# Substitutions in a nanobody directed at a BrnT family toxin

The target was a bacterial BrnT family toxin: MDFEWDADKAARNLRKHGVAFEDAARVFLDSGRIESYDGRSDYGEDRWATIGQVYATVLYVVYTVRHEDTTRIISARKALHHEQTQYREANA

The starting nanobody, numbered sequentially rather than by an antibody scheme, was: EVQLVESGGGLVQAGGFLRLSCELRGSTFSTANIAWFRQAPGKEREFVAGMGKQPSYSEFVKGRFTISRDNAKSTVYLQMSSLKPEDTAIYFCARPRPGSPTFGRNTMEYWGRGTQVTVSS

Computed backbone of the complex, before any changes:
């Protein structure tokens, strides 16, 4: 699976949320992750969110799936308390 | 070897109900993620609902459609209620490549042949 992102957005996200997009991409290795529909862009591109564990941290990662099976990461942050609870309950 | 077999489509009046079924054959079902997409004439396939660890729904169907899983029958169901003419489409079930985003149209490794749903006004 290939990943891409806007470099400026990745730098902003790291500064703002402390999450590097390279690490956020690892969320897809978590077989216990939960995914949801996040909305549709002005160009009709579906956005998805996933709650999953990377190392010891549960993350909330927003992404799109591009043509040719490339996943574009839009934003990533540590999961909020209720999102962490949702993750744990889905994996209990 | 892996097959997805849809059933349950048909003609129904607006406000009506249908239940679609998607049976997974030739693979381990209990860990499989399954999604429903639909395609109206002249449009791209769009996400409807998906079943991974938890259900997820597009905004177009939230509150009207319910997705569920029966591991004993290796089947995912899409219960459709309060149907509208805008729901008219061919409905496909699909399974993503392992480790891929669960519900992305372009991450699907296997597609069913589709089942027609027609909602008359």
């Amino acid at each position: 699976m290939d990943f891409e992102w806007d470099a400026d957005k990745a730098a902003r996200n790291l500064r703002k949320h402390g999450v590097a997009f390279e690490d956020a991409a690892r969320v897809f290795l978590d077989s216990g992750r939960i995914e949801s529909y996040d909305g549709r862009s002005d160009y009709g591109e579906d956005r998805w969110a996933t709650i999953g564990q990377v190392y010891a941290t549960v993350l909330y990662v927003v992404y799109t799936v591009r043509h040719e099976d490339t996943t574009r990461i839009i934003s990533a942050r540590k999961a909020l308390h209720h999102e962490q609870t949702q993750y744990r309950e889905a994996n209990a | 070897e892996v097959q997805l077999v849809e059933s349950g489509g048909g003609l129904v009046q607006a406000g009506g109900f249908l239940r679609l079924s998607c049976e997974l054959r030739g693979s381990t079902f209990s860990t499989a993620n399954i999604a429903w997409f639909r395609q109206a004439p002249g449009k791209e396939r769009e996400f409807v609902a998906g079943m991974g660890k938890q259900p997820s729904y597009s905004e177009f169907v939230k509150g009207r459609f319910t997705i569920s899983r029966d591991n004993a029958k290796s089947t995912v169901y899409l219960q459709m209620s309060s149907l509208k003419p805008e729901d008219t489409a061919i409905y496909f079930c699909a399974r993503p490549r392992p480790g891929s985003p669960t519900f992305g149209r372009n991450t699907m490794e296997y597609w069913g042949r589709g089942t027609q749903v027609t909602v008359s006004s």

All structures, and every gain, loss or lack of change in binding, were computed rather than measured.

1. The CDR3 substitution F103L gave a poorer predicted binder than the starting nanobody, which served as the first reference. Leucine kept the position hydrophobic but removed its flat aromatic ring. Neither nanobody could be placed reliably on the toxin, so the loss could not be traced to a contact.

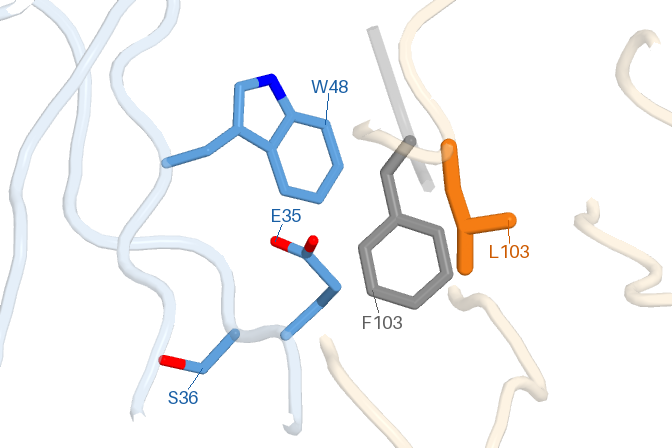
F103L with toxin Glu35, Ser36 and Trp48, showing the old side chain in gray, the new one in orange and toxin residues in blue. The close-ups each come from a single predicted structure, whose polar contacts are dashed; some don't hold up in repeat predictions, and the text doesn't count them.

2. Together, S56L in CDR2 and G104I in CDR3 were predicted to weaken binding. Both put bulky hydrophobic side chains in place of small residues, but the binding mode remained uncertain and their effects could not be separated. The starting sequence was retained.

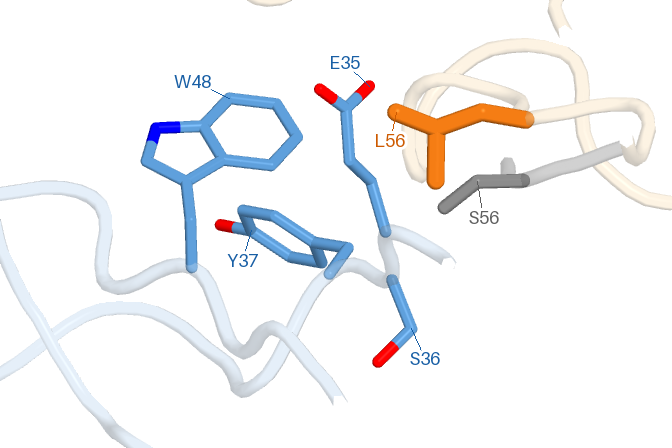
S56L with toxin Glu35, Ser36, Tyr37 and Trp48.

3. With P101V in CDR3, the nanobody was predicted to bind more weakly. Valine is close to proline in size but lacks the ring that restrains the backbone. A change in loop shape was a possible cause, although no dependable model of the complex supported it.

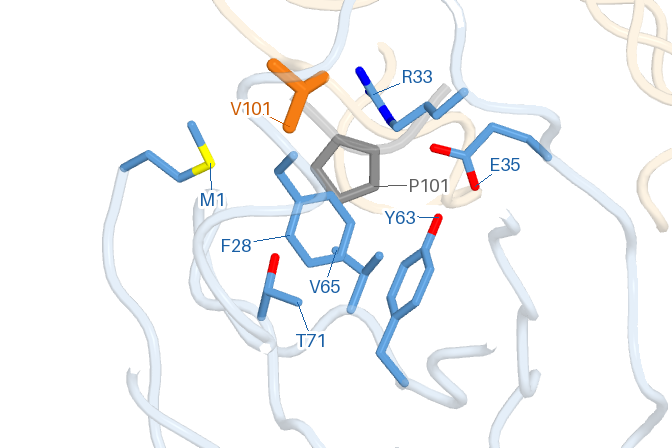
P101V among toxin residues including Met1, Phe28, Tyr63 and Val65.

4. The CDR2 mutant Q54M was a better predicted binder and became the reference. The complex could now be modelled with confidence, with Met54 resting against toxin Ile34, in a strand, and Gln86, in a helix. Exchanging a polar amide for a flexible, nonpolar side chain plausibly suited the hydrophobic surface of Ile34.

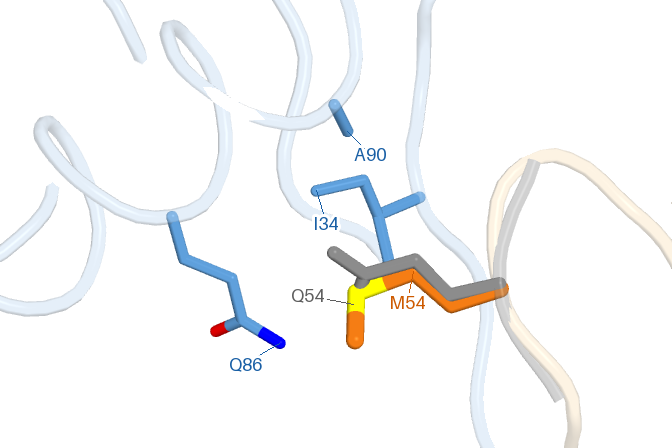
Q54M beside toxin Ile34, Gln86 and Ala90.

5. P101A made a poorer predicted binder than this new reference. Pro101 had nestled against toxin Met1, Phe28, Tyr63 and Val65, a largely hydrophobic cluster, whereas the alanine mutant had no well-defined position on the toxin. A lone methyl group probably supplied neither the surface nor the rigidity of the proline ring.

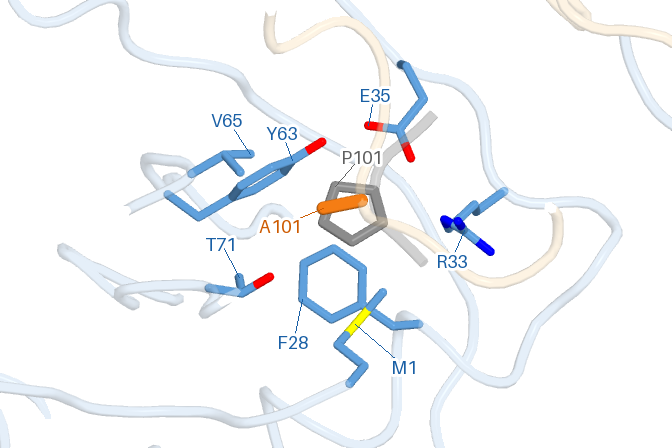
P101A with nearby toxin residues, including Met1, Phe28, Tyr63 and Val65.

6. The P101R mutant was also predicted to bind more weakly, and proline was kept. Confidence in the complex was again lost, so the contacts of arginine were unknown. A long, charged side chain seemed ill suited to the nonpolar site that proline had occupied.

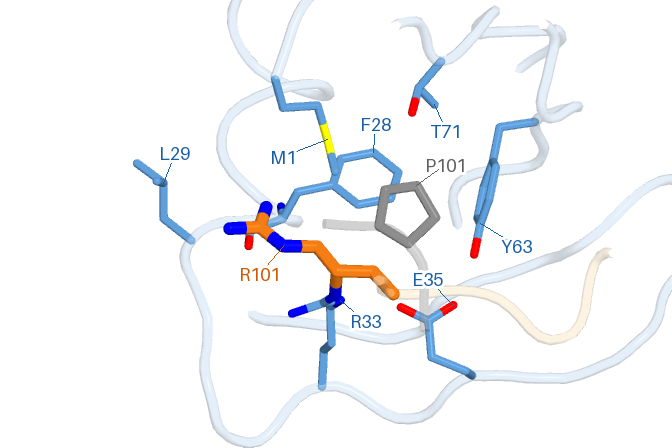
P101R amid toxin residues including Phe28, Leu29, Arg33, Glu35 and Tyr63.

7. S58K, in CDR2, left predicted binding essentially unchanged and was not adopted. Ser58 had only grazed toxin Tyr37, while lysine lay against both Tyr37 and Asp46 of the toxin and formed a salt bridge with the latter. The cost of desolvating the charges and ordering a flexible side chain may have cancelled the benefit of these contacts.

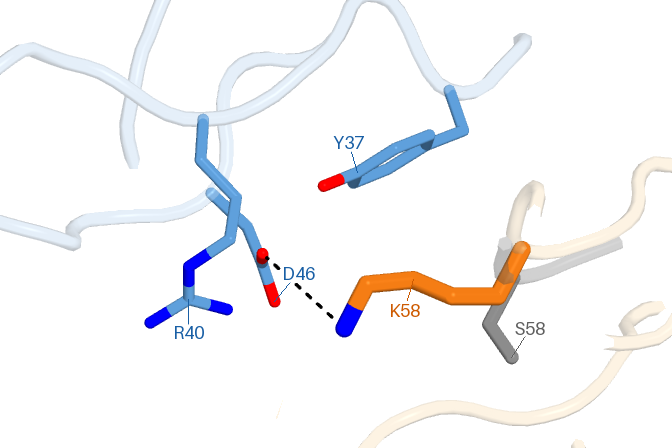
S58K near toxin Tyr37, Arg40 and Asp46.

8. The S56T mutant was predicted to bind far more tightly and replaced the reference. Like serine, threonine sat against toxin Ser36 and hydrogen-bonded to the backbone of Tyr37. Elsewhere, nanobody Thr102 lost its hydrogen bonds to toxin Glu35, so the contacts did not explain the gain. One possibility was that the branched side chain held the hydroxyl in a favorable orientation against the toxin strand.

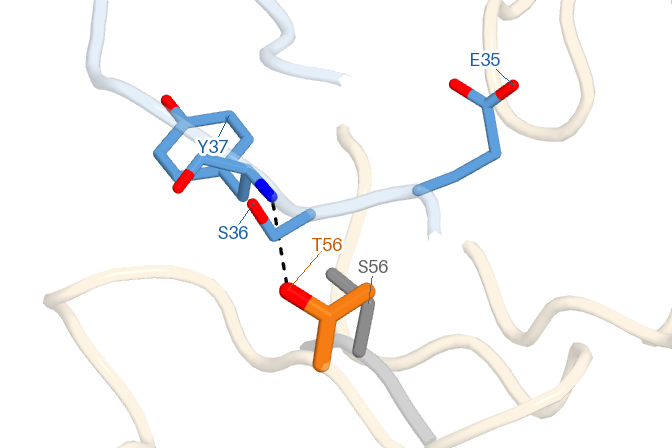
S56T alongside toxin Glu35, Ser36 and Tyr37.

9. F103M yielded a poorer predicted binder and was set aside. Phe103 had contacted toxin Glu35 and Trp48, but methionine retained only Trp48. New contacts elsewhere did not compensate: nanobody Glu44 formed a salt bridge with toxin Arg40, and nanobody Lys53 and Thr102 met toxin Ile34 and Trp48, respectively. Taken with F103L, this suggested that the site preferred a broad aromatic ring to hydrophobicity alone.

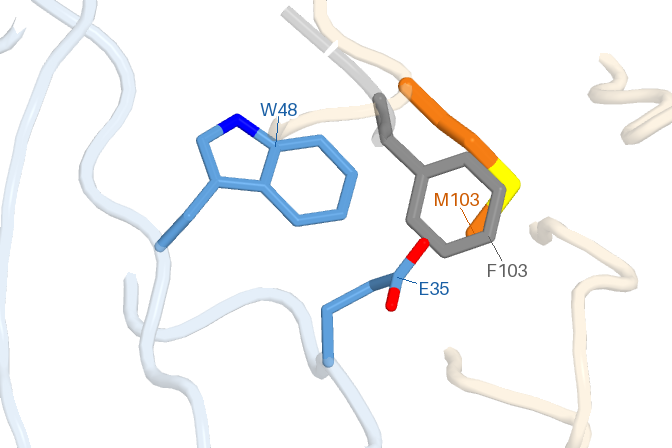
F103M next to toxin Glu35 and Trp48.

10. Combining the reversion T56S with E59S, both in CDR2, produced a much poorer predicted binder. Ser56 kept the contacts of threonine, and residue 59 only brushed toxin Tyr37 before and after. The hydrogen bonds between nanobody Thr102 and toxin Glu35 even returned, so the contacts offered no explanation. The earlier S56T result pointed to the reversion as the likely cause, though E59S may have contributed. The reference kept Thr56 and Glu59.

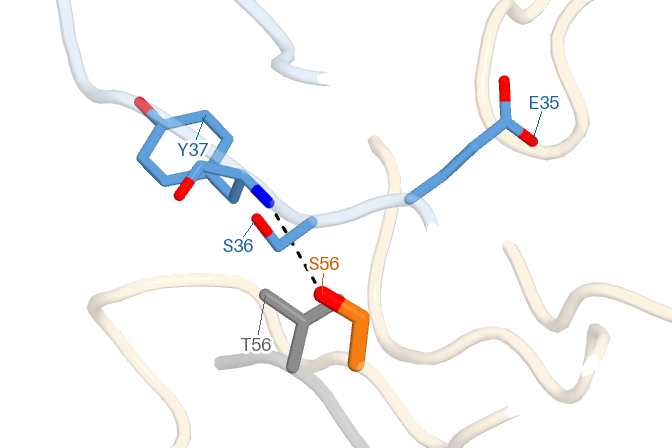
T56S alongside toxin Glu35, Ser36 and Tyr37.

11. G104P gave a far better predicted binder and was carried forward. Glycine had made only glancing contact with toxin Trp48 and Val65, whereas the proline ring settled against both. Nanobody Thr102 regained its hydrogen bonds to toxin Glu35, and Glu46 of the nanobody framework formed a salt bridge with toxin Arg40. Proline probably covered hydrophobic surface while stiffening CDR3 in a suitable shape. Isoleucine would not have restrained the loop in the same way, although it had been tested only alongside S56L.

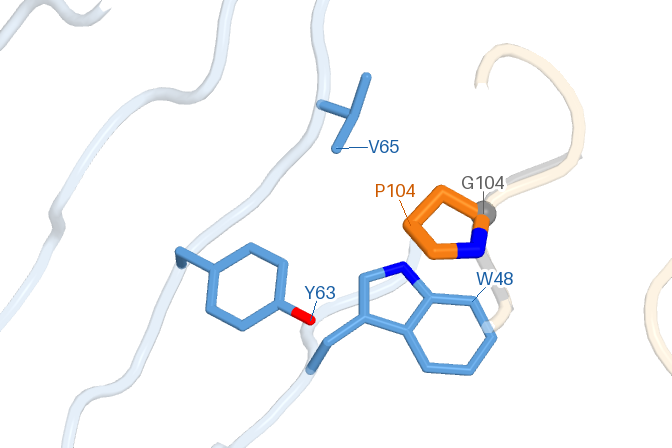
G104P with toxin Trp48, Tyr63 and Val65.

12. The E59F mutant was predicted to bind about as tightly as the reference, which stayed in place. Glu59 had skimmed toxin Tyr37, Gly39 and Arg40, and phenylalanine made fuller contact with Tyr37, Asp38 and Gly39. Since exchanging a charge for an aromatic ring mattered so little, this position appeared to be peripheral.

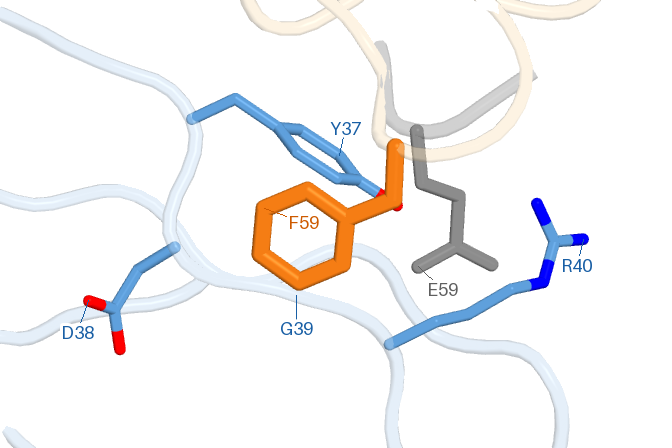
E59F beside toxin Tyr37, Asp38, Gly39 and Arg40.

13. The mutant carrying both P101K and F103L was predicted to bind far more weakly. Lys101 abandoned the hydrophobic cluster and made only marginal contact with toxin Ser31, Arg33 and Glu35, while Leu103 still lay against Glu35 and Trp48. Nanobody Ser100 and Thr102 lost their hydrogen bonds to toxin Arg33 and Glu35, respectively, although nanobody Asn106 gained contact with toxin Val65. CDR3 seemed to have shifted, but this mutant alone could not apportion the loss between the substitutions.

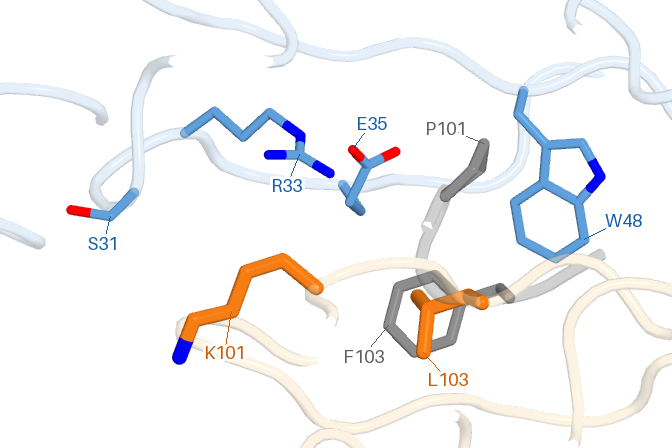
P101K and F103L with toxin Ser31, Arg33, Glu35 and Trp48, the reference nanobody superimposed on the mutant pose.

14. P101K by itself also made a much poorer predicted binder, showing that a large loss did not require F103L. Lysine lay against toxin Ser31 and Arg33 instead of the cluster around Phe28. The same Ser100 and Thr102 hydrogen bonds disappeared, and a new one from nanobody Asn106 to the backbone of toxin Val65 did not offset the change. Since valine, alanine and arginine had also fared worse, proline probably supplied both a nonpolar fit and a backbone shape that positioned its neighbors. The reference was unchanged.

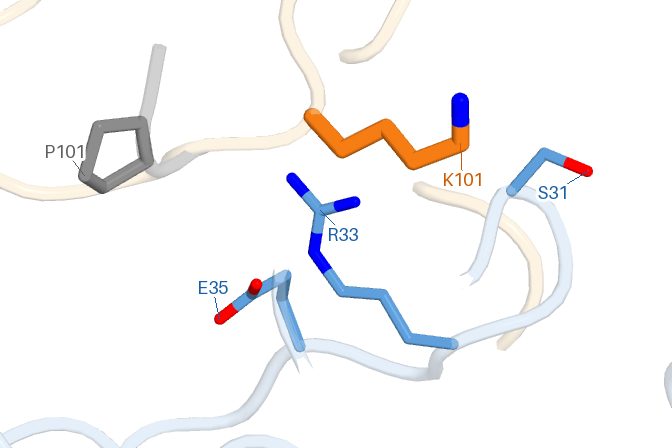
P101K with toxin Ser31, Arg33 and Glu35, the reference nanobody overlaid on the mutant pose.

15. With S58I in CDR2 and N106L in CDR3, the nanobody was predicted to bind more tightly, and both substitutions entered the reference. Ile58 leaned on toxin Tyr37, which serine had scarcely reached. At position 106, a hydrogen bond from asparagine to the backbone of toxin Arg66 gave way to leucine contacts with Val65, Arg66 and His67. Added nonpolar contact may have helped at either site, but neither substitution was tested alone, and S58K had shown that reaching Tyr37 did not guarantee a gain.

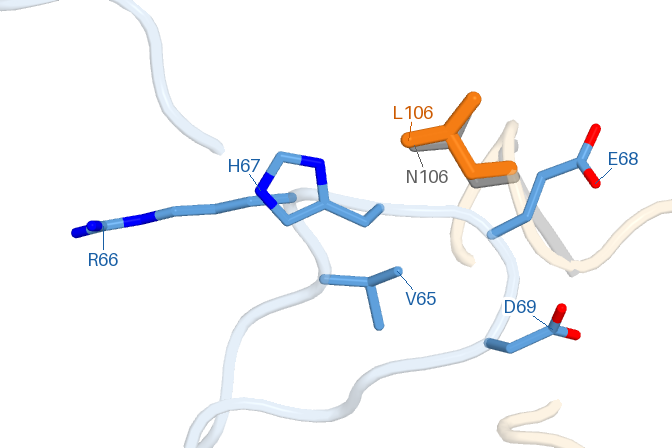
N106L with toxin Val65, Arg66, His67, Glu68 and Asp69.

16. R97G, in CDR3, made no appreciable difference to predicted binding and was not retained. Arg97 had formed a salt bridge with toxin Asp69 and a hydrogen bond to the backbone of Glu68. Glycine made no persistent contact, and nanobody Pro101 also lost touch with toxin Val65. The polar interactions with this toxin loop apparently contributed little on balance, perhaps because water competed for them.

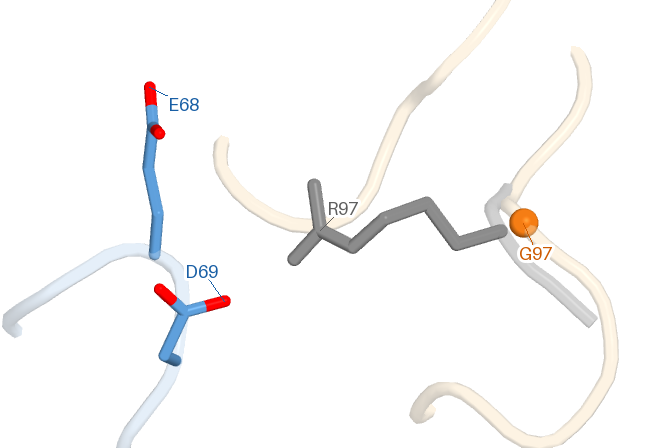
R97G near toxin Glu68 and Asp69.

The best design overall was mutant 15, which carried Q54M, S56T, S58I, G104P and N106L. It was a far better predicted binder than the starting nanobody, and its interface was modelled with confidence.

Its sequence was: EVQLVESGGGLVQAGGFLRLSCELRGSTFSTANIAWFRQAPGKEREFVAGMGKMPTYIEFVKGRFTISRDNAKSTVYLQMSSLKPEDTAIYFCARPRPGSPTFPRLTMEYWGRGTQVTVSS

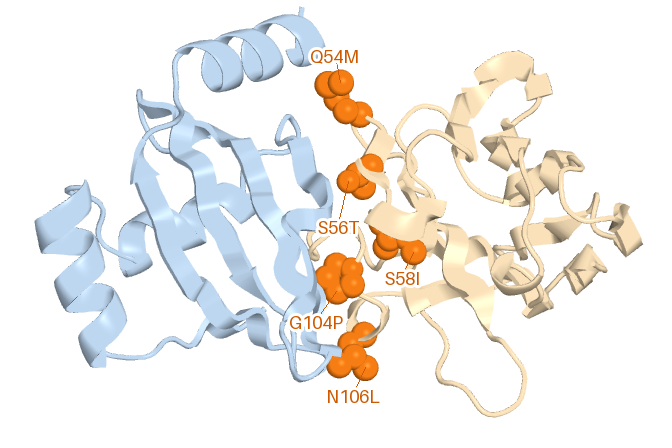
The whole final complex, with the toxin in pale blue, the nanobody in pale orange and side chains that differ from the start as orange spheres.

Taken together, the predictions favored a conformationally restrained CDR3 that presented rings to the toxin's hydrophobic surface. Pro101 occupied the cluster of toxin Met1, Phe28, Tyr63 and Val65, Phe103 lay against Glu35 and Trp48, and Pro104 covered Trp48 and Val65. Beside them, nanobody Ser100 and Thr102 hydrogen-bonded to toxin Arg33 and Glu35. In CDR2, the predictions favored nonpolar methionine at position 54, facing toxin Ile34, Gln86 and Ala90, and threonine over serine at position 56, hydrogen-bonded to the backbone of toxin Tyr37. Branched hydrophobic residues at positions 58 and 106 were favored as a pair. Nanobody Phe47, Lys53 and Thr107 completed the interface but were never varied.

The changes to avoid, according to the predictions, were replacing Pro101, whether with a small nonpolar or a positively charged residue, removing the aromatic ring at position 103, and returning position 56 to serine. Adding a salt bridge at position 58, removing one at position 97 or placing a ring at position 59 had little effect. Predicted binding to this toxin therefore seemed to depend more on close nonpolar fit and loop shape than on charge pairing.